The target is the cadmium efflux system accessory protein from Kurthia, or possibly one domain of it.

Target sequence: MAESVCHTDVHVNHHLHISNDTIHKMAVIFKALADPTRLKIIYALVQEKKLCVCEIAQIINSSNATASHHLNYLKEQKLATSERIGKQIYYEIADFHVRQLIEIAQVHSEEDQLV

Starting design, a 66-residue minibinder: SDDEFVENAVRQWADVLVMREEDNTERIIAFVRRHARDVKMSDEDTARAAARVVEIAQRKLRERRQ

Predicted complex (target, then binder):
Amino acid sequence: MAESVCHTDVHVNHHLHISNDTIHKMAVIFKALADPTRLKIIYALVQEKKLCVCEIAQIINSSNATASHHLNYLKEQKLATSERIGKQIYYEIADFHVRQLIEIAQVHSEEDQLV
Amino acid sequence: SDDEFVENAVRQWADVLVMREEDNTERIIAFVRRHARDVKMSDEDTARAAARVVEIAQRKLRERRQ
Repeated sequence: MAESVCHTDVHVNHHLHISNDTIHKMAVIFKALADPTRLKIIYALVQEKKLCVCEIAQIINSSNATASHHLNYLKEQKLATSERIGKQIYYEIADFHVRQLIEIAQVHSEEDQLV
Repeated sequence: SDDEFVENAVRQWADVLVMREEDNTERIIAFVRRHARDVKMSDEDTARAAARVVEIAQRKLRERRQ
């Protein structure tokens, strides 16, 4: 009886139709979202329109410095934007696609609730 | 007021730079200019904010090392 081996003689005769730059940008997005604290922040921004640092700090039960760190990281990765409203800097999700990504991830995570 | 907004932004940006352990003056100024643009801060207020963030962040980092 011959030992079983992996099927390594299969040729995949096709070309990926996505650039390395796009793949890298996608990886950056998922890396930013892999942190549970940042995921809480993004989820809060999806539910609320705009939040300042103090409000985010309360939601994640952390210091203003910690909230500021995460919010600026999300902004630098283009997952959130900032603007001045009155005397504070406010943040919101960057666009509709970020909202969709979070909503799909939530649905998938709750999928085993189906009968 | 604009002065209160600038003070709040300075405090927030200094907190970020302290957490990143960034004490290089040139890099701090670049950070402040970049983020001031996003909130449409005037050039005059941006220069003032940058100077204040440099002073605050470098002071806080020195205090952490004592």

The target's site has a helical part, including Val53, Ala65, Ser68, His69, Asn72, Lys75 and Glu76, and a pair of strands carrying Glu83, Arg84, Gln88, Ile89 and Tyr91, with Lys87 in the loop between them. The binder lay across both parts with its first two helices.

All structures here were computed, so every effect on binding is a prediction rather than a measurement. Each mutant was built from, and compared with, the best design so far, called the reference.

## Mutant 1: Asp2Glu

Asp2, at the start of the binder's first helix, formed a salt bridge with the target's Arg84. Computationally, the binder carrying Asp2Glu bound far less well than the reference. It had no reliable pose. Glutamate keeps the charge but adds a carbon, so side-chain length may matter here.

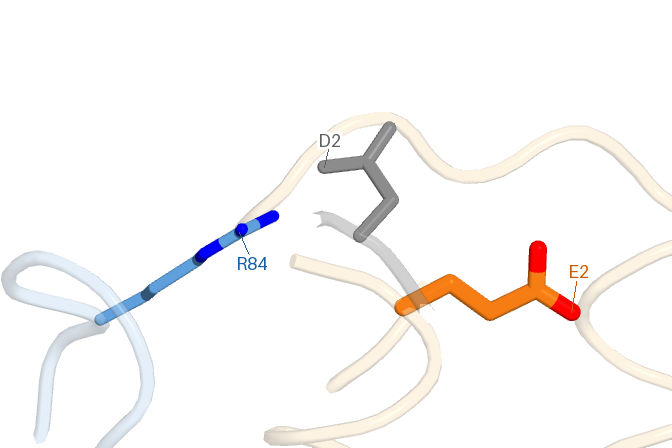
Asp2Glu overlaid on the reference pose near Arg84, with the old side chain gray, the new one orange and the target blue. Only one of the repeated predictions is pictured each time, with dashes for its possible hydrogen bonds; only those that persist from model to model count as bonds in the text.

## Mutant 2: Asp2Tyr

Tyrosine replaced the same aspartate opposite the target's Arg84. Against the reference, predicted binding was much weaker. No convincing complex emerged. An aromatic ring can stack against arginine, but it apparently could not stand in for a short, charged side chain.

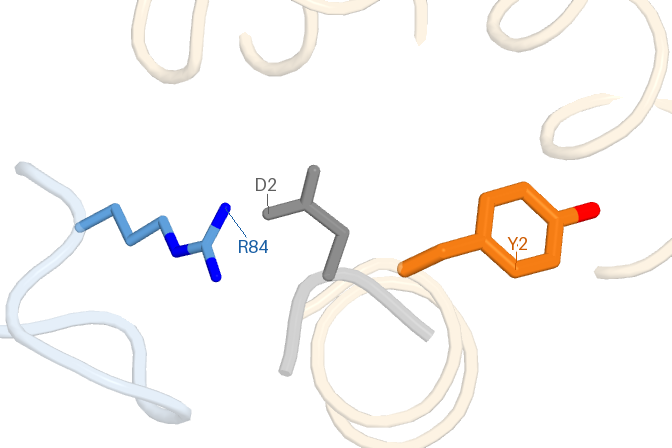
Asp2Tyr overlaid on the reference pose, beside the target's Arg84.

## Mutant 3: Phe31Met

Phe31, in the binder's second helix, only grazed the target's Asn72 and Glu76. The predicted effect of Phe31Met on binding was strongly unfavorable, and the binder's placement became uncertain. Such light contacts do not explain this, though the ring may help support the binder's own fold.

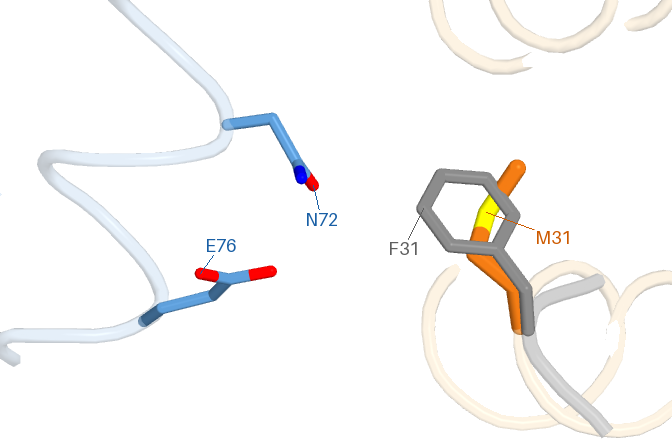
Phe31Met with the target's Asn72 and Glu76.

## Mutant 4: Asp2Lys

This substitution reversed the charge of the residue paired with the target's Arg84. In the model, Asp2Lys compared very poorly with the reference and had no dependable pose. Lysine would probably be repelled by arginine, and like glutamate and tyrosine it lacks aspartate's short acidic reach.

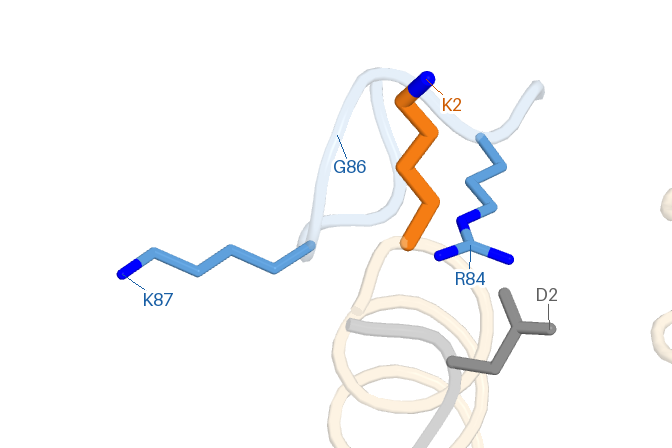
Asp2Lys overlaid on the reference pose, near the target's Arg84, Gly86 and Lys87.

## Mutant 5: Phe5Ile

The binder's Phe5, in the first helix, rested against the target's Arg84, Lys87, Gln88 and Ile89. Phe5Ile was predicted to be far weaker than the reference. It could not be placed with confidence. Isoleucine is hydrophobic too, but its smaller, branched shape probably cannot cover the same surface as a flat ring.

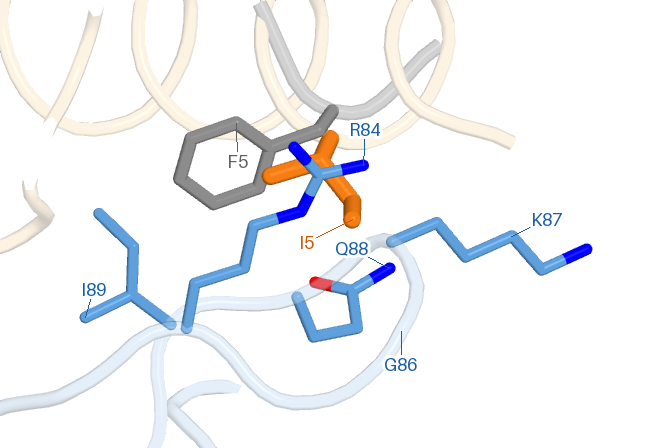
Phe5Ile overlaid on the reference pose, among the target's Arg84, Lys87, Gln88 and Ile89.

## Mutant 6: Phe5Asp

Aspartate replaced the same ring, which lay between the target's Arg84 and Lys87. The computed effect was a large loss of binding, with no well-defined pose. Despite the positive charges nearby, this spot seems to need broad packing, which neither aspartate nor isoleucine supplies.

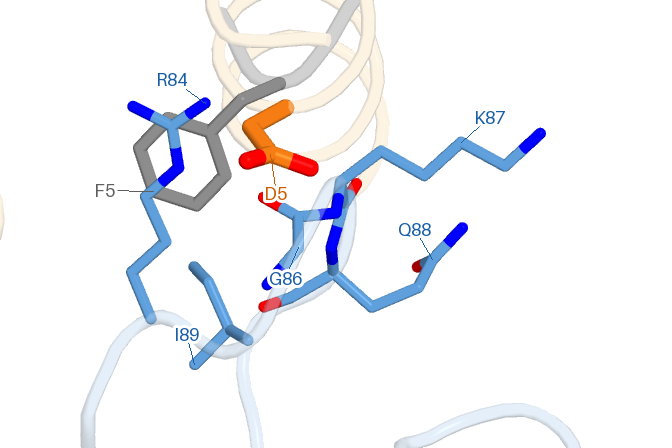
Phe5Asp overlaid on the reference pose, among the target's Arg84, Lys87, Gln88 and Ile89.

## Mutant 7: Asp23Glu

Asp23 sat in the binder's loop after the first helix, with no consistent target contact. Computationally, the Asp23Glu binder bound better than the reference, and it became the new reference. Glu23 made no lasting contact either, so the interface does not explain the gain. An effect on the loop's shape is possible.

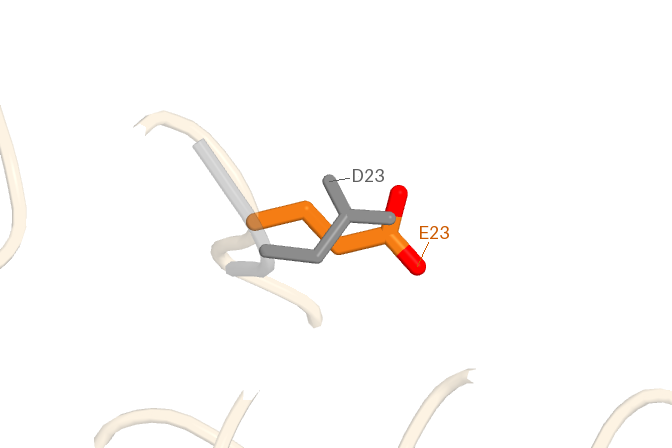
Asp23Glu, with no target residue close enough to show.

## Mutant 8: Arg20Gln

Arg20, late in the binder's first helix, hydrogen-bonded to the target's Asn72 and formed a salt bridge with Glu76. Against the reference, predicted binding was stronger, and Arg20Gln was carried forward alongside Asp23Glu. Gln20 merely brushed Asn72. Exposed salt bridges compete with water, and this one may not have repaid the cost of pinning down a long, flexible arginine.

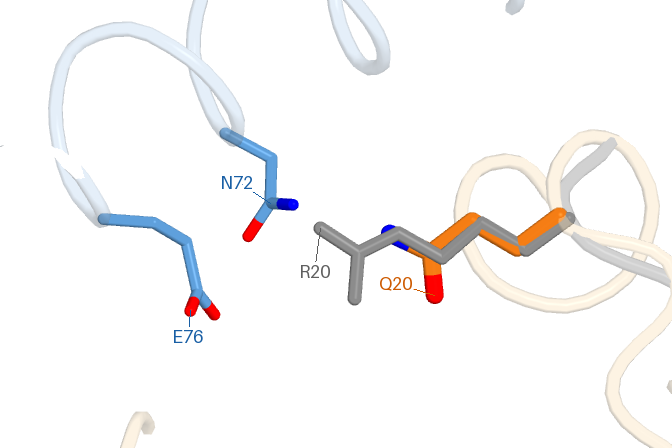
Arg20Gln with the target's Asn72 and Glu76.

## Mutant 9: Gln12Phe

Gln12, midway along the binder's first helix, leaned on the target's Val53 and hydrogen-bonded to Tyr91. The predicted effect of Gln12Phe was highly unfavorable. No credible pose was found. Phenylalanine cannot make that hydrogen bond, and its rigid ring may also crowd the site.

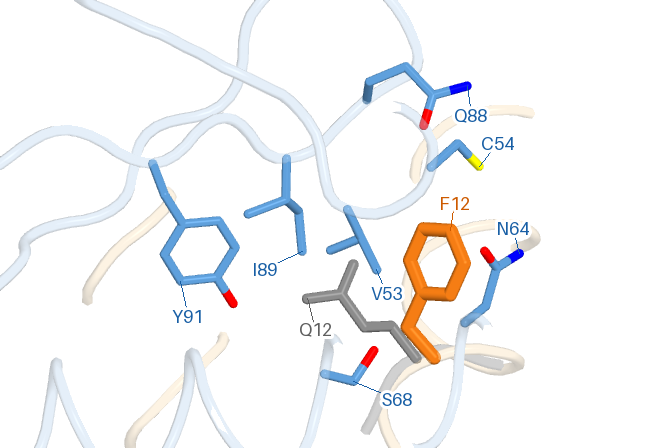
Gln12Phe with surrounding target residues, including Val53, Ser68 and Tyr91.

## Mutant 10: Phe31Asn

In the current reference, the binder's Phe31 sat against the target's Asn72. The Phe31Asn binder was modelled to bind less well than the reference.

Asn31 had no stable target contact, and other residues changed partners. The binder's Gln12 gained packing and a hydrogen bond with Ser68, while its Val16 traded Asn72 for His69. Its His35 lost a hydrogen bond to Asn72 and packing against Lys75. This suggests that the ring helps position the surrounding interface.

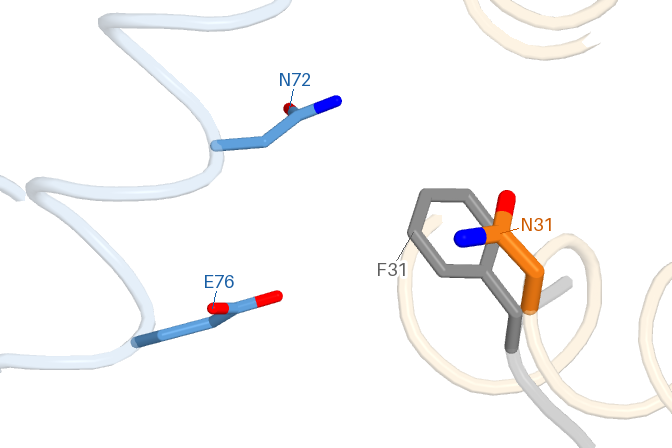
Phe31Asn with the target's Asn72 and Glu76.

## Mutant 11: Asn8Asp

Asn8, in the binder's first helix, hydrogen-bonded to the backbone of the target's Lys87. Asn8Asp and the reference were about equivalent in predicted binding, so asparagine stayed. Asp8 only skimmed Lys87, Gln88 and Ile89. Either the hydrogen bond was worth little, or a negative charge near the lysine may have offset its loss.

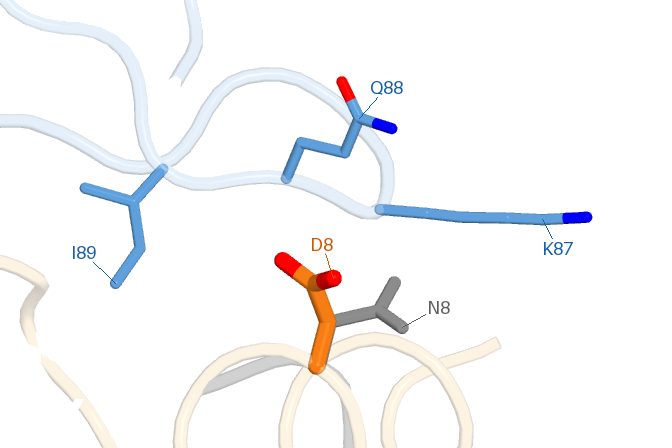
Asn8Asp with the target's Lys87, Gln88 and Ile89.

## Mutant 12: Asp15Asn

Asp15, in the binder's first helix, lay against the target's Ala65. The computed effect of Asp15Asn was a steep drop in binding. Asn15 still touched Ala65, although the binder's Met19 lost contact with Thr66. That small change hardly explains the drop. The two side chains are similar in size, so the charge may matter even without a salt bridge.

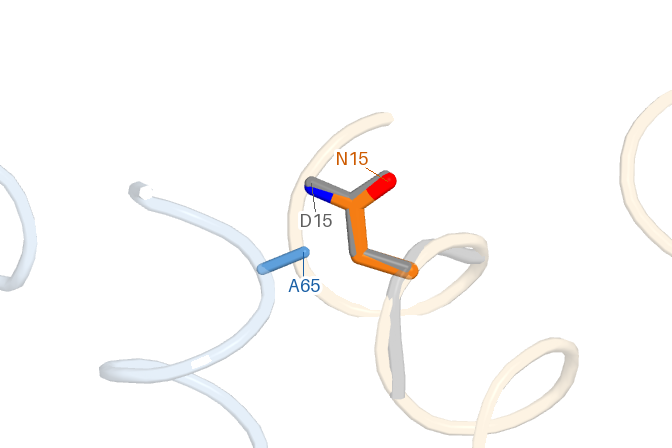
Asp15Asn beside the target's Ala65.

## Mutant 13: His35Asn

His35, in the binder's second helix, hydrogen-bonded to the target's Asn72, Lys75 and Glu76 and also packed against Lys75. Computationally, the His35Asn binder compared favorably with the reference and replaced it. Asn35 kept only the hydrogen bond to Lys75. A compact amide may fit this polar patch with less strain than a histidine ring.

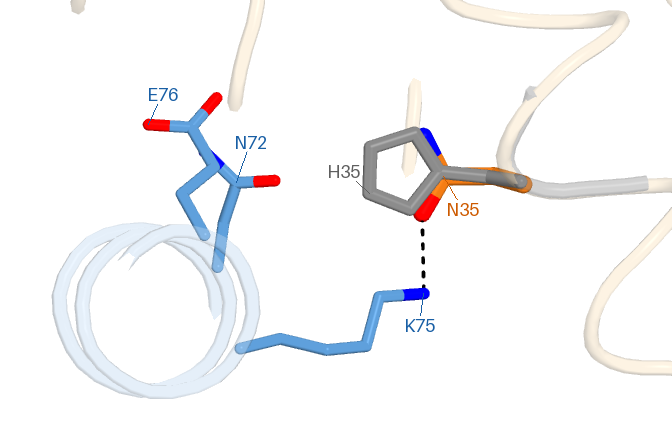
His35Asn with the target's Asn72, Lys75 and Glu76.

## Mutant 14: Phe31Leu

The binder's Phe31 still rested on the target's Asn72. With Phe31Leu, predicted binding was much weaker than for the reference. Leu31 scarcely reached Asn72, and a new salt bridge from the binder's Arg34 to the target's Glu76 did not compensate. Together with the methionine and asparagine results, this points to a need for the ring's shape. The contacts do not explain why asparagine cost the least.

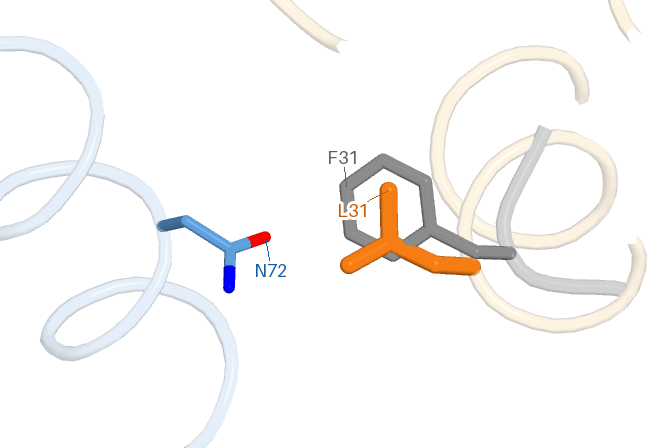
Phe31Leu beside the target's Asn72.

## Mutant 15: Glu4Leu

Glu4, early in the binder's first helix, packed against the target's Lys87 and formed a salt bridge with it. Glu4Leu had essentially no predicted effect on binding and was not kept. Leu4 retained the packing, so contact with the lysine's hydrocarbon stem may be enough without the charge pair.

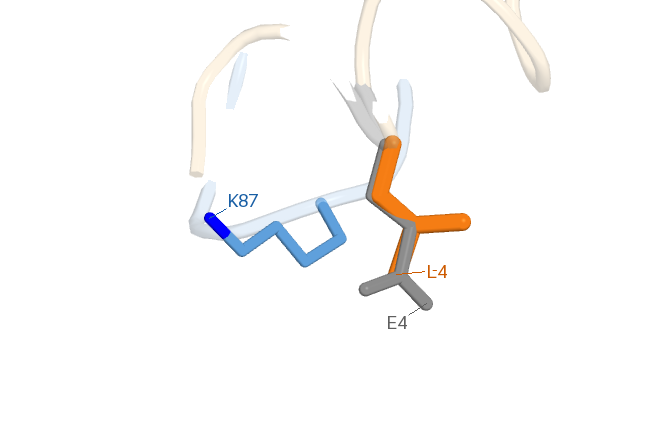
Glu4Leu beside the target's Lys87.

## Mutant 16: Glu4Pro

Proline replaced the same glutamate, the partner of the target's Lys87. In the model, Glu4Pro bound less well than the reference. Pro4 still touched Lys87 without a salt bridge, as leucine had, but the binder's Asp2 also lost its bridge to Arg84. Proline's constrained backbone may have shifted the start of the helix.

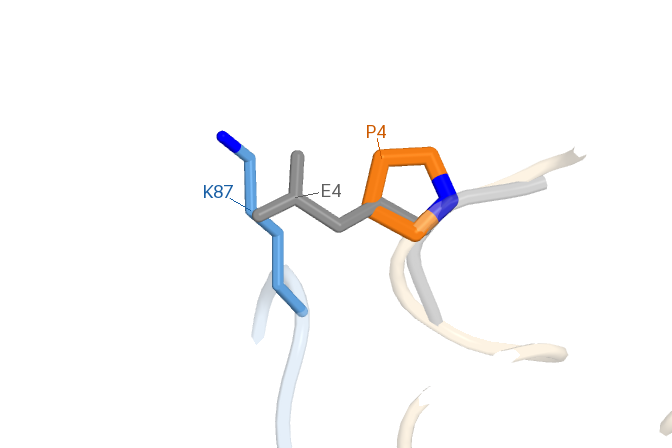
Glu4Pro beside the target's Lys87.

## What this target wants from a binder

The best design carried Arg20Gln/Asp23Glu/His35Asn. It had a confidently modelled interface and was predicted to bind far better than the starting design.

Final sequence: SDDEFVENAVRQWADVLVMQEEENTERIIAFVRRNARDVKMSDEDTARAAARVVEIAQRKLRERRQ

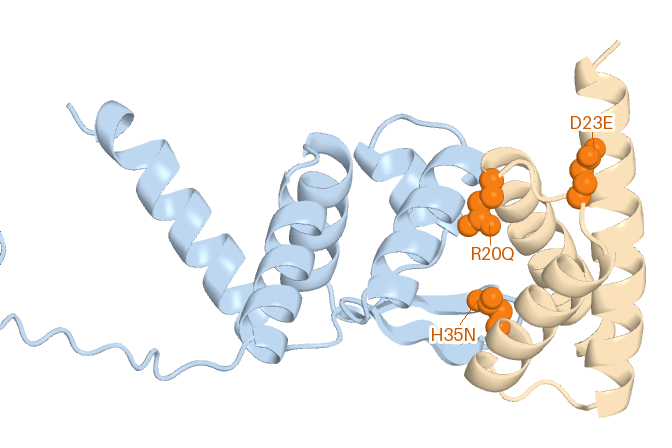
The final complex, with the target pale blue, the binder pale orange and the side chains changed from the start as orange spheres.

Along the binder's first helix, the predictions favor a short acid, Asp2, opposite the target's Arg84, and an aromatic Phe5 against the patch from Arg84 to Ile89. They also favor a hydrogen-bonding Gln12 at Tyr91 and an acidic Asp15 by Ala65. In the second helix, Phe31 beside the target's Asn72 beat every replacement tried.

Near the target's Asn72, Lys75 and Glu76, the models preferred the neutral amides Gln20 and Asn35, despite their fewer contacts. Glu23 was favored in the binder's loop for reasons that remain unclear. Positions 4 and 8 were more forgiving, accepting leucine and aspartate respectively.

The rest of the interface went untested. The binder's Trp13 and Val39 packed on Ile89, its Val16 and Met19 lay along the helix from Ala65 to Asn72, and its Asp38 paired with Lys75.

The predictions argue against removing the rings at binder positions 5 and 31, putting one at 12, or placing proline at 4. They also warn against assuming that similar residues are interchangeable, since lengthening Asp2 or neutralizing Asp15 carried a large computed cost.